# Minibinder design against a DsrE/DsrF-like family protein

Target, a DsrE/DsrF-like family protein from Limnohabitans sp.: MSRTIFALLLALAFSGSGRAQDKAPLFINLASEGHRATMALTFGTRQLEQGHPVTFFINSEAARLVSRAYAKQYGKQQEMIENLLDKGAVILVAPMFMQENGVSPKDLMPGVTLSAPQTGSTYLYKPQTLTLSW

Starting binder: HDEEEKKELYEKAEKIFEILFEMMDKEFEKALKEGTPEAMKELQQFIDEADAIMDAIMEEVEEAE

The two are predicted to dock like this:
């Protein structure tokens, strides 16, 4: 176990515990595919289930995750994405990264939103929003 | 024999992942409570380290497949 994770475990043991602050939004910058994408989707799901609004901003190579043309490669991640959408998460993808990765708008998973600059800013700049990156 | 080792590896991996996600949940709530740029930076560093551990575990799982 790394010293950093060990130190965090000790800090948790001595702190009173964090209480969830209702409704603080989580904004996830998701640029990775594969295991890291699965980890980000899992963490976002956990926070959404605890009542935090969750937004994913899909960019870079992760744009393939939201294309039905890649369902064989990303089937498990796409099931997680469908569940997130059903639970009310916002999932945004930038058209530039779709074009760069060969993702056609016609193949976009239902419920995923094409991100205009104003759309991304609306979610990113909500008060008390935390941003994490994968 | 190989199948038994794979089953043990998967079960251990699942337990470790759940512990790491529970720790990530707690660190997220801690960062929310503190609300400082330093707390957010520490949270992202914890996430990066947890991901590296999970990546290493997934590599072992995939090598056993």
């Amino acid at each position: 176990m790394s010293r950093t994770i060990f130190a965090l475990l000790l800090a948790l043991a001595f702190s009173g515990s964090g209480r969830a602050q209702d409704k603080a939004p989580l904004f996830i910058n998701l640029a990775s595919e594969g295991h890291r994408a699965t980890m980000a989707l899992t963490f976002g799901t956990r926070q959404l289930e605890q009542g935090h609004p969750v937004t994913f901003f899909i960019n870079s190579e992760a744009a393939r995750l939201v294309s039905r043309a890649y369902a064989k490669q990303y089937g498990k991640q796409q099931e997680m994405i469908e569940n997130l959408l059903d639970k009310g998460a916002v999932i945004l993808v930038a058209p530039m990264f779709m074009q760069e990765n060969g993702v056609s708008p016609k193949d976009l998973m239902p419920g995923v939103t094409l991100s205009a600059p104003q759309t991304g800013s609306t979610y990113l700049y909500k008060p008390q929003t935390l941003t994490l990156s994968w | 024999h190989d199948e038994e080792e794979k089953k043990e590896l998967y079960e251990k991996a699942e337990k470790i992942f759940e512990i790491l996600f529970e720790m990530m949940d707690k660190e997220f709530e801690k960062a929310l409570k503190e609300g400082t740029p330093e707390a957010m930076k520490e949270l992202q560093q914890f996430i990066d380290e947890a991901d590296a551990i999970m990546d290493a575990i997934m590599e072992e799982v995939e090598e056993a497949e």

All structures and binding outcomes here were computed rather than measured.

1. Engineered into the starting binder, L43N was predicted to loosen binding greatly. Binder L43, on helix 2, had rested against L132 on a target strand, and with asparagine there the binder could not be placed reliably. A polar amide is probably a poor partner for that hydrophobic side chain.

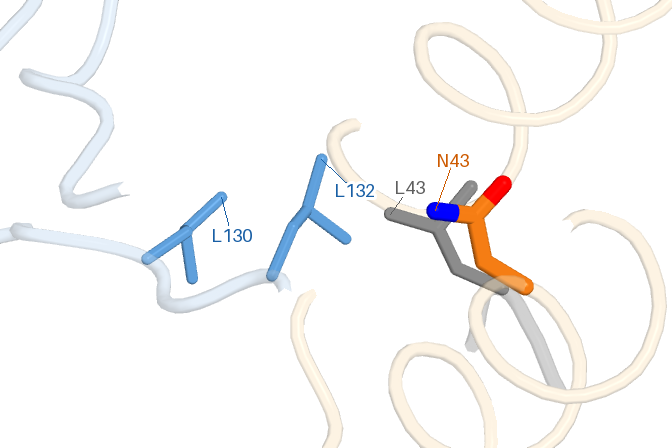
L43N near target L130 and L132, with the old side chain gray, the new one orange and target residues blue. Only one of the repeated predictions is pictured each time, with dashes for its possible hydrogen bonds; the text counts only contacts that most of the models share.

2. E27L/F46L against the current lead, still the starting binder, was a tie in predicted binding. Neither position touched the target consistently, before or after. Elsewhere, gains such as binder F17 reaching target M39 may have balanced losses such as the hydrogen bond from binder E62 to target H35. The changes were not kept.

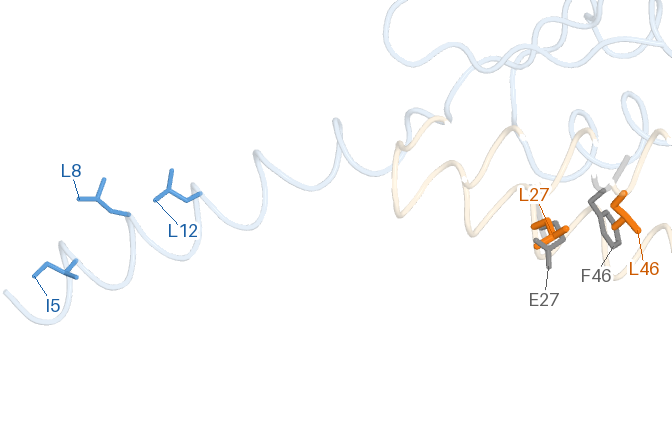
E27L/F46L, shown with target I5, L8 and L12.

3. F46V/M58Q likely made a poorer binder than the current lead, according to the prediction. On helix 2, M58 had lain against target H35, while F46 had no lasting contact. The candidate had no dependable binding mode. Lost methionine packing or valine's low helix propensity could be responsible, but the two were not separated.

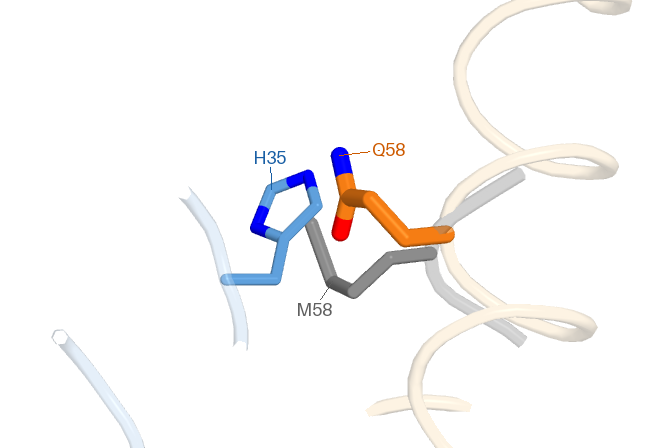
M58Q, shown with target H35.

4. With F28N, binding was expected to be compromised. Binder F28, on helix 1, had filled a site lined by target L26, F43, Q47, H52 and L130, and no convincing complex emerged for the candidate. A small polar side chain probably cannot satisfy this largely hydrophobic site.

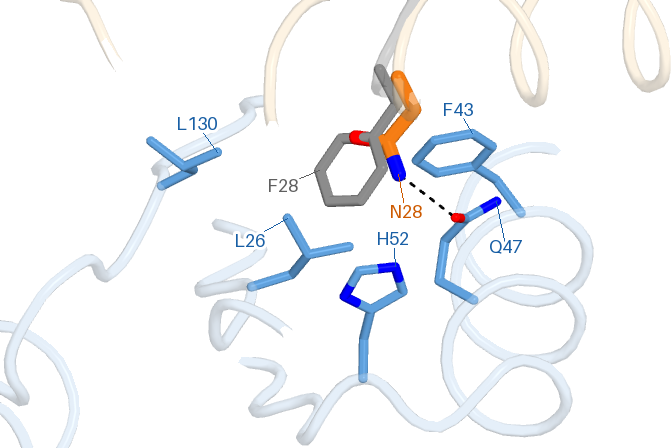
F28N, shown with target L26, F43, Q47, H52 and L130.

5. The F21N/D51T candidate far outperformed the current lead in predicted binding and replaced it. Binder F21 had spanned target M39, T42, F43 and R46, whereas N21 touched only T42. Binder D51 had contacted target M39 and hydrogen-bonded to W134, whereas T51 leaned on target R36. Meanwhile, binder F17 reached target T38 and M39, and binder M24 reached target W134. Removing a bulky ring, or a charge beside hydrophobic residues, may have let the helices settle better, but neither change can be credited alone.

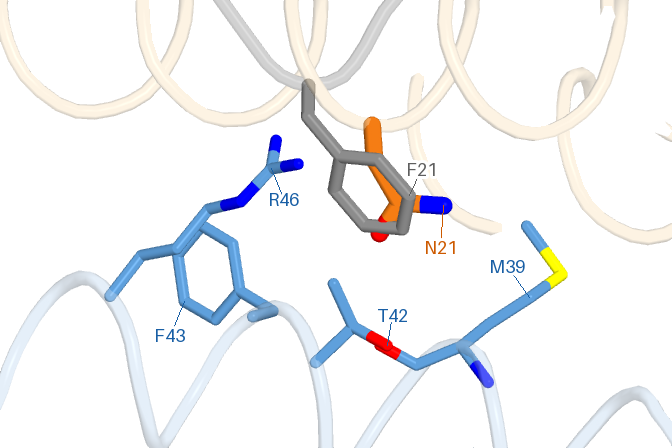
F21N, shown with target M39, T42, F43 and R46.

6. In the D25S/L32V candidate, modelled binding was about as strong as in the current lead. On helix 1, S25 kept the hydrogen bond to target Q47 but lost aspartate's salt bridge to target R46. V32 only grazed target L130, where leucine had packed. The salt bridge seemed dispensable in this pairing, and neither change was carried forward.

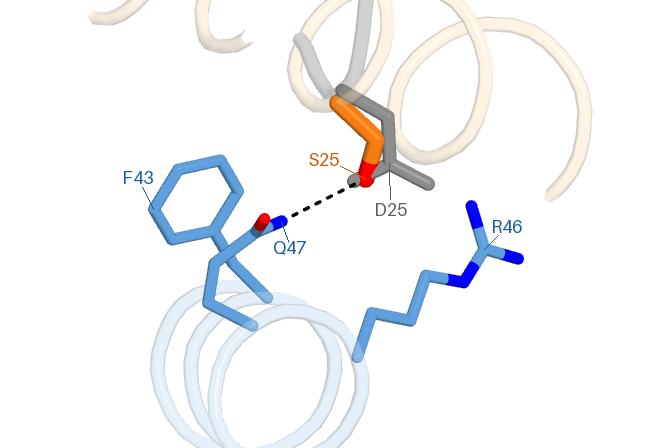
D25S, shown with target F43, R46 and Q47.

7. Introduced into the current lead, L32A tightened predicted binding and was kept. Alanine gave up most of leucine's contact with target L130, but binder E29 regained a hydrogen bond to target H52 and binder T51 picked up target M39. Binder N21 also moved from target T42 to R46. The benefit may have come from these adjustments around the smaller side chain.

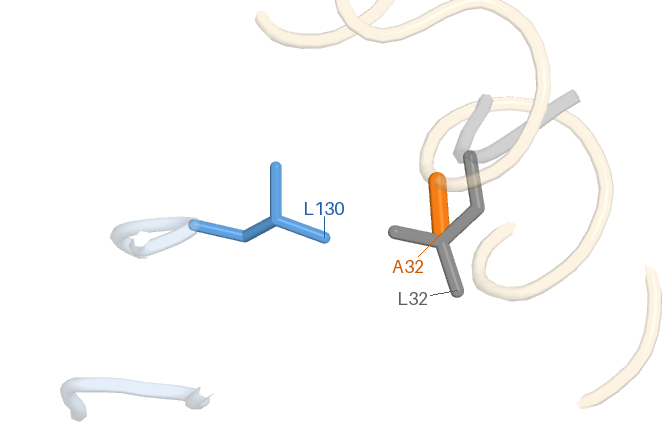
L32A near target L130, with the old binder laid onto the new pose.

8. D55E against the current lead gave the lead a large advantage in predicted binding. Binder D55, on helix 2, had formed a hydrogen bond with target H35 and a salt bridge with target R36. The candidate could not be positioned with confidence. Glutamate keeps the charge but adds a methylene, which suggests that reach matters here.

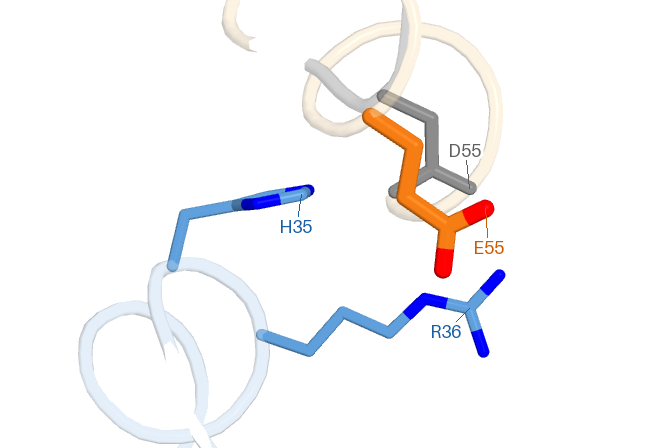
D55E near target H35 and R36, with the candidate laid onto the earlier design's pose.

9. E22N/T51Y was predicted to make a far poorer binder than the current lead. Binder E22 had only brushed target R46, while T51 had sat against target R36 and M39 and hydrogen-bonded to W134. No reliable complex resulted. Tyrosine may be too large for that space, although a contribution from E22N cannot be excluded.

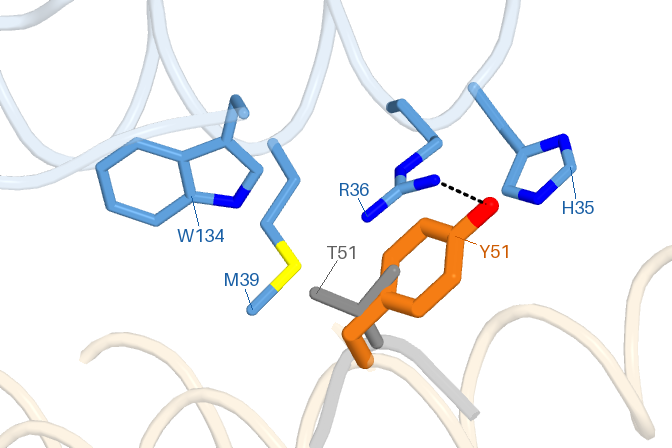
T51Y, shown with target H35, R36, M39 and W134.

10. With D2T/I47V, binding was expected to improve, and this candidate became the current lead. Binder position 2 had no stable target contact in either form. On helix 2, V47 covered target L132 and W134 as isoleucine had, remaining hydrophobic with slightly less bulk. The contacts do not explain the gain.

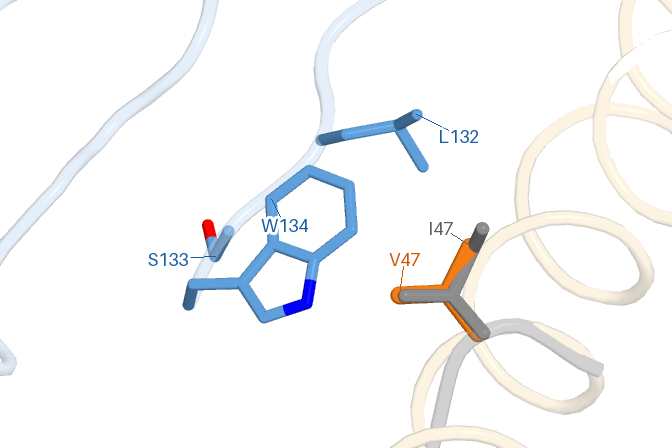
I47V, shown with target L132, S133 and W134.

11. The D55E candidate, now built on the new lead, greatly underperformed it in predicted binding. Binder D55 had still been engaging target H35 and R36, and glutamate again left the binder without a trustworthy placement. This supported the inference that the shorter acid fits better.

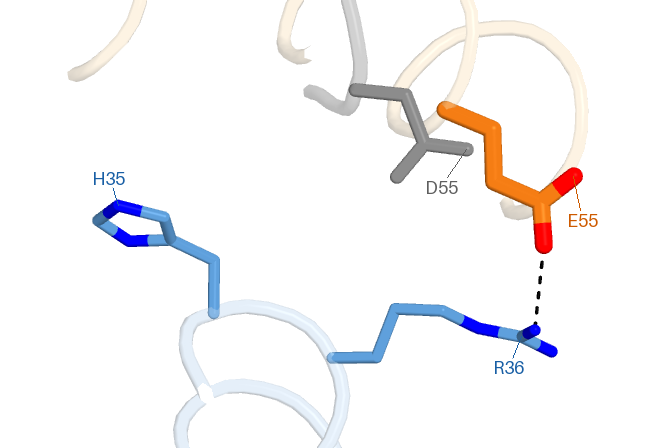
D55E, shown with target H35 and R36.

12. In the Q44R/D55E candidate, computed binding was weaker than in the current lead. Binder Q44 had packed against target L132 and S133 and hydrogen-bonded to the S133 backbone; R44 bonded to the backbone of target T131 instead. Binder E55 kept the salt bridge to target R36 but lost the bond to H35. The drop was smaller than with D55E alone, so Q44R may have partly compensated.

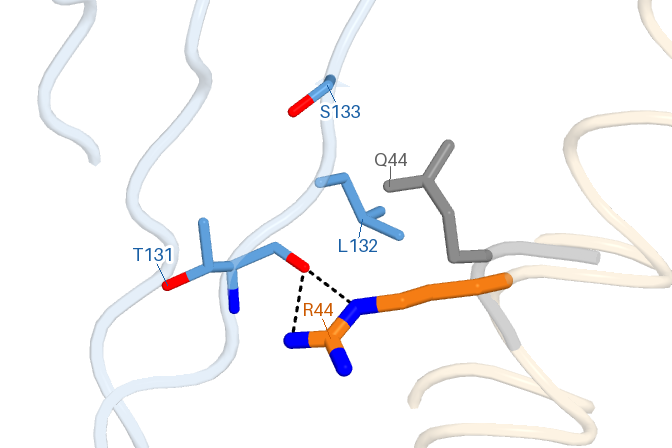
Q44R, shown with target T131, L132 and S133.

13. Built into the current lead, M24K/A52D sharply loosened predicted binding. Binder K24 still lay against target F43, and position 52, previously without a steady contact, gained a salt bridge to target R36. However, binder D55 lost its hydrogen bond to target H35. A charge at a hydrophobic contact, or a second acid competing for the arginine, could have outweighed the new bridge.

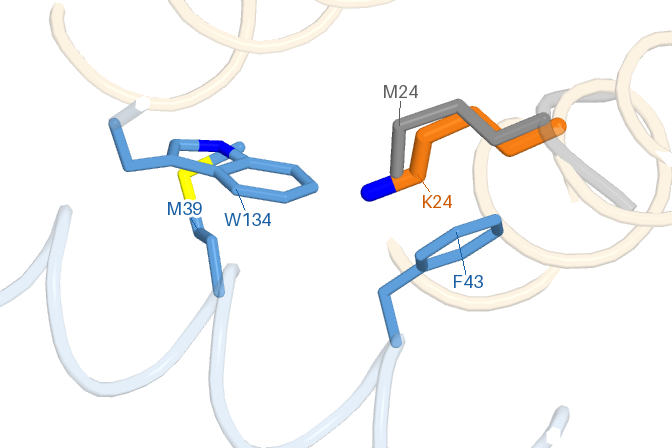
M24K, shown with target M39, F43 and W134.

14. D55E/E59N against the current lead came out heavily in the lead's favor for modelled binding. Binder E55 again kept the salt bridge to target R36 without bonding to H35, and position 59 made no persistent contact either way. The binder shifted, separating its F17 from target T42 and costing its Q44 the packing against target S133. Earlier candidates suggest that D55E was enough to cause the loss.

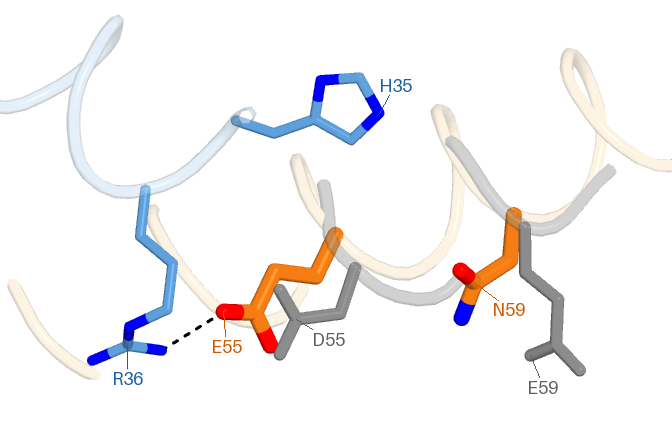
D55E/E59N, shown with target H35 and R36.

15. E22Q/M58L was computed to give a much poorer binder than the current lead. Binder position 22 lost its faint contact with target R46, and L58 lay against target R36 and M39 where methionine had met H35. The binder moved, and its D55 no longer bonded to target H35. Branched leucine may have disturbed this end of helix 2, though it was not tested alone.

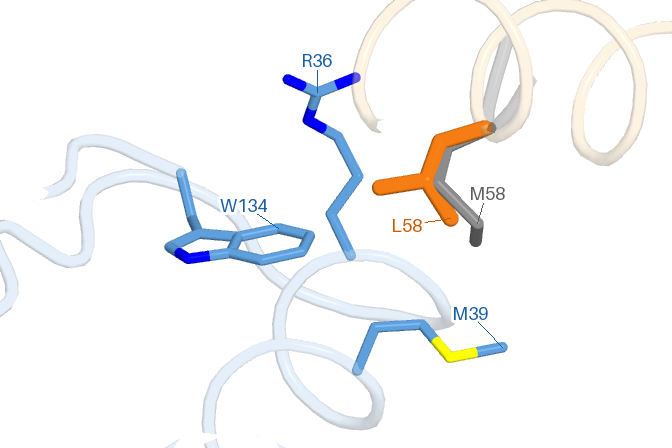
M58L near target R36, M39 and W134, with the old binder laid onto the new pose.

16. With F28L, binding was expected to be essentially untouched. Leucine retained the contacts with target L26, F43, Q47, H52 and L130. Together with F28N, this suggests that the site needs hydrophobic bulk but not necessarily an aromatic ring. The lead kept F28.

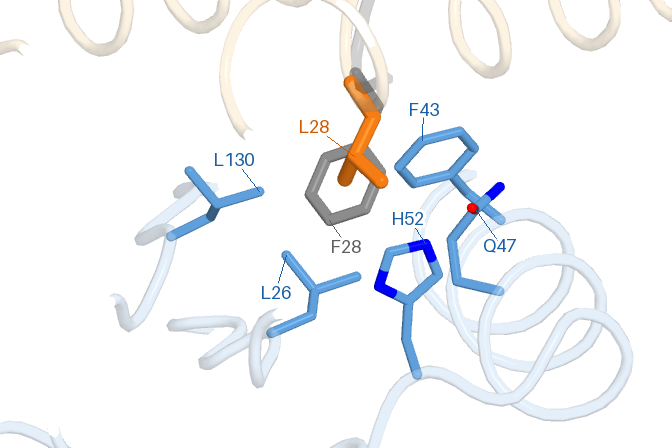
F28L, shown with target L26, F43, Q47, H52 and L130.

17. The N21H/T51N candidate underperformed the current lead in predicted binding. Binder N21 had touched only target R46, whereas H21 also reached M39, T42 and F43 and hydrogen-bonded to the M39 backbone. Binder N51 kept target R36 and W134 but lost M39. Renewed bulk at position 21 or the loss of threonine's methyl group may have cost more than the added contacts supplied.

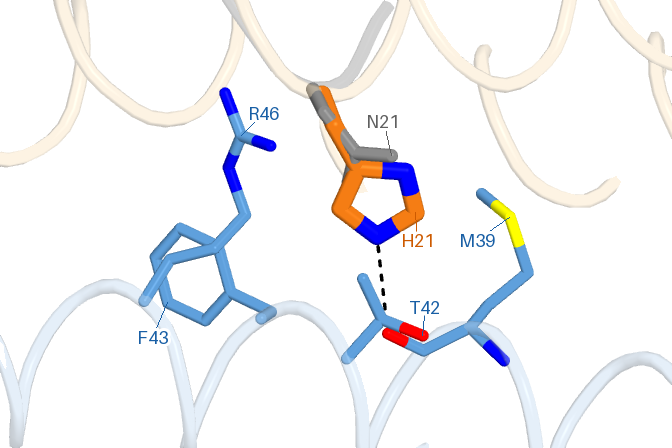
N21H, shown with target M39, T42, F43 and R46.

18. In the N21A/Q44S candidate, modelled binding was far weaker than in the current lead. Binder A21 still met target R46, but S44 only skimmed target T131 and L132, losing glutamine's packing and its hydrogen bond to the S133 backbone. Serine is probably too short to engage that strand, although N21A may share responsibility.

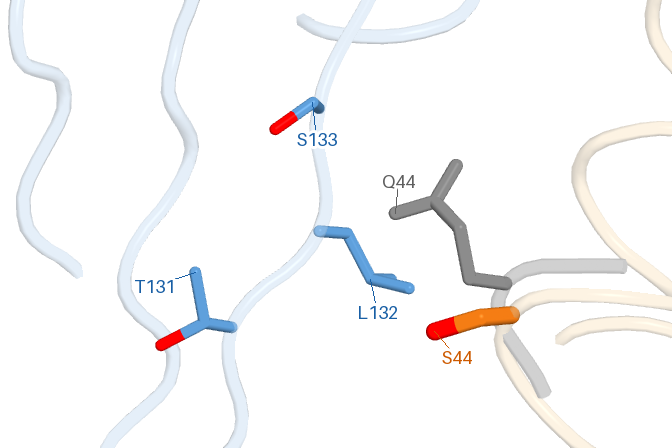
Q44S, shown with target T131, L132 and S133.

The best design overall was candidate 10, which carried D2T/F21N/L32A/I47V/D51T and was predicted to bind far better than the starting binder.

Final binder: HTEEEKKELYEKAEKIFEILNEMMDKEFEKAAKEGTPEAMKELQQFVDEATAIMDAIMEEVEEAE

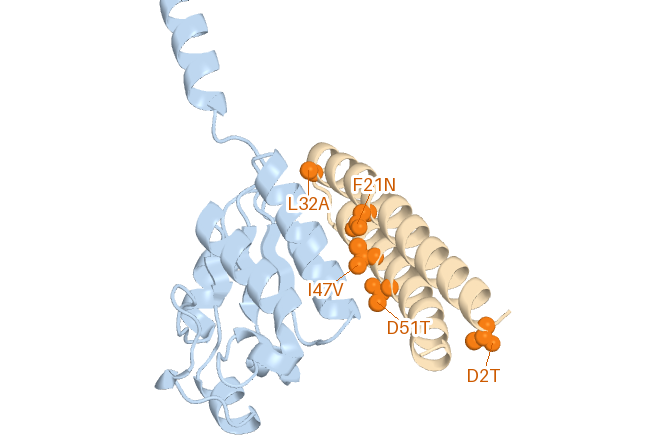
The final complex, with the target pale blue, the binder pale orange and side chains that differ from the start as orange spheres.

For this target, the predictions favored a hydrophobic core. Binder position 28 accepted phenylalanine or leucine among target L26, F43 and L130, and binder M24 also met target F43. Binder M40, L43 and V47 covered target L130, L132 and W134, while binder F17 and M54 met target M39.

Around that core, the predictions favored polar side chains of suitable length. The clearest case was aspartate at binder position 55, engaging target H35 and R36, with binder M58 alongside. Binder Q44 reached the backbone of target S133, and binder E18, D25 and E29 paired with target R46, Q47 and H52. Small residues were favored at binder position 32 (alanine) and, as a pair, at 21 and 51 (asparagine and threonine).

The predictions argued against asparagine at binder positions 28 and 43 and glutamate at 55. With less certainty, because these changes came in pairs, they also disfavored rings at 21 or 51, lysine at 24, aspartate at 52, serine at 44 and glutamine or leucine at 58.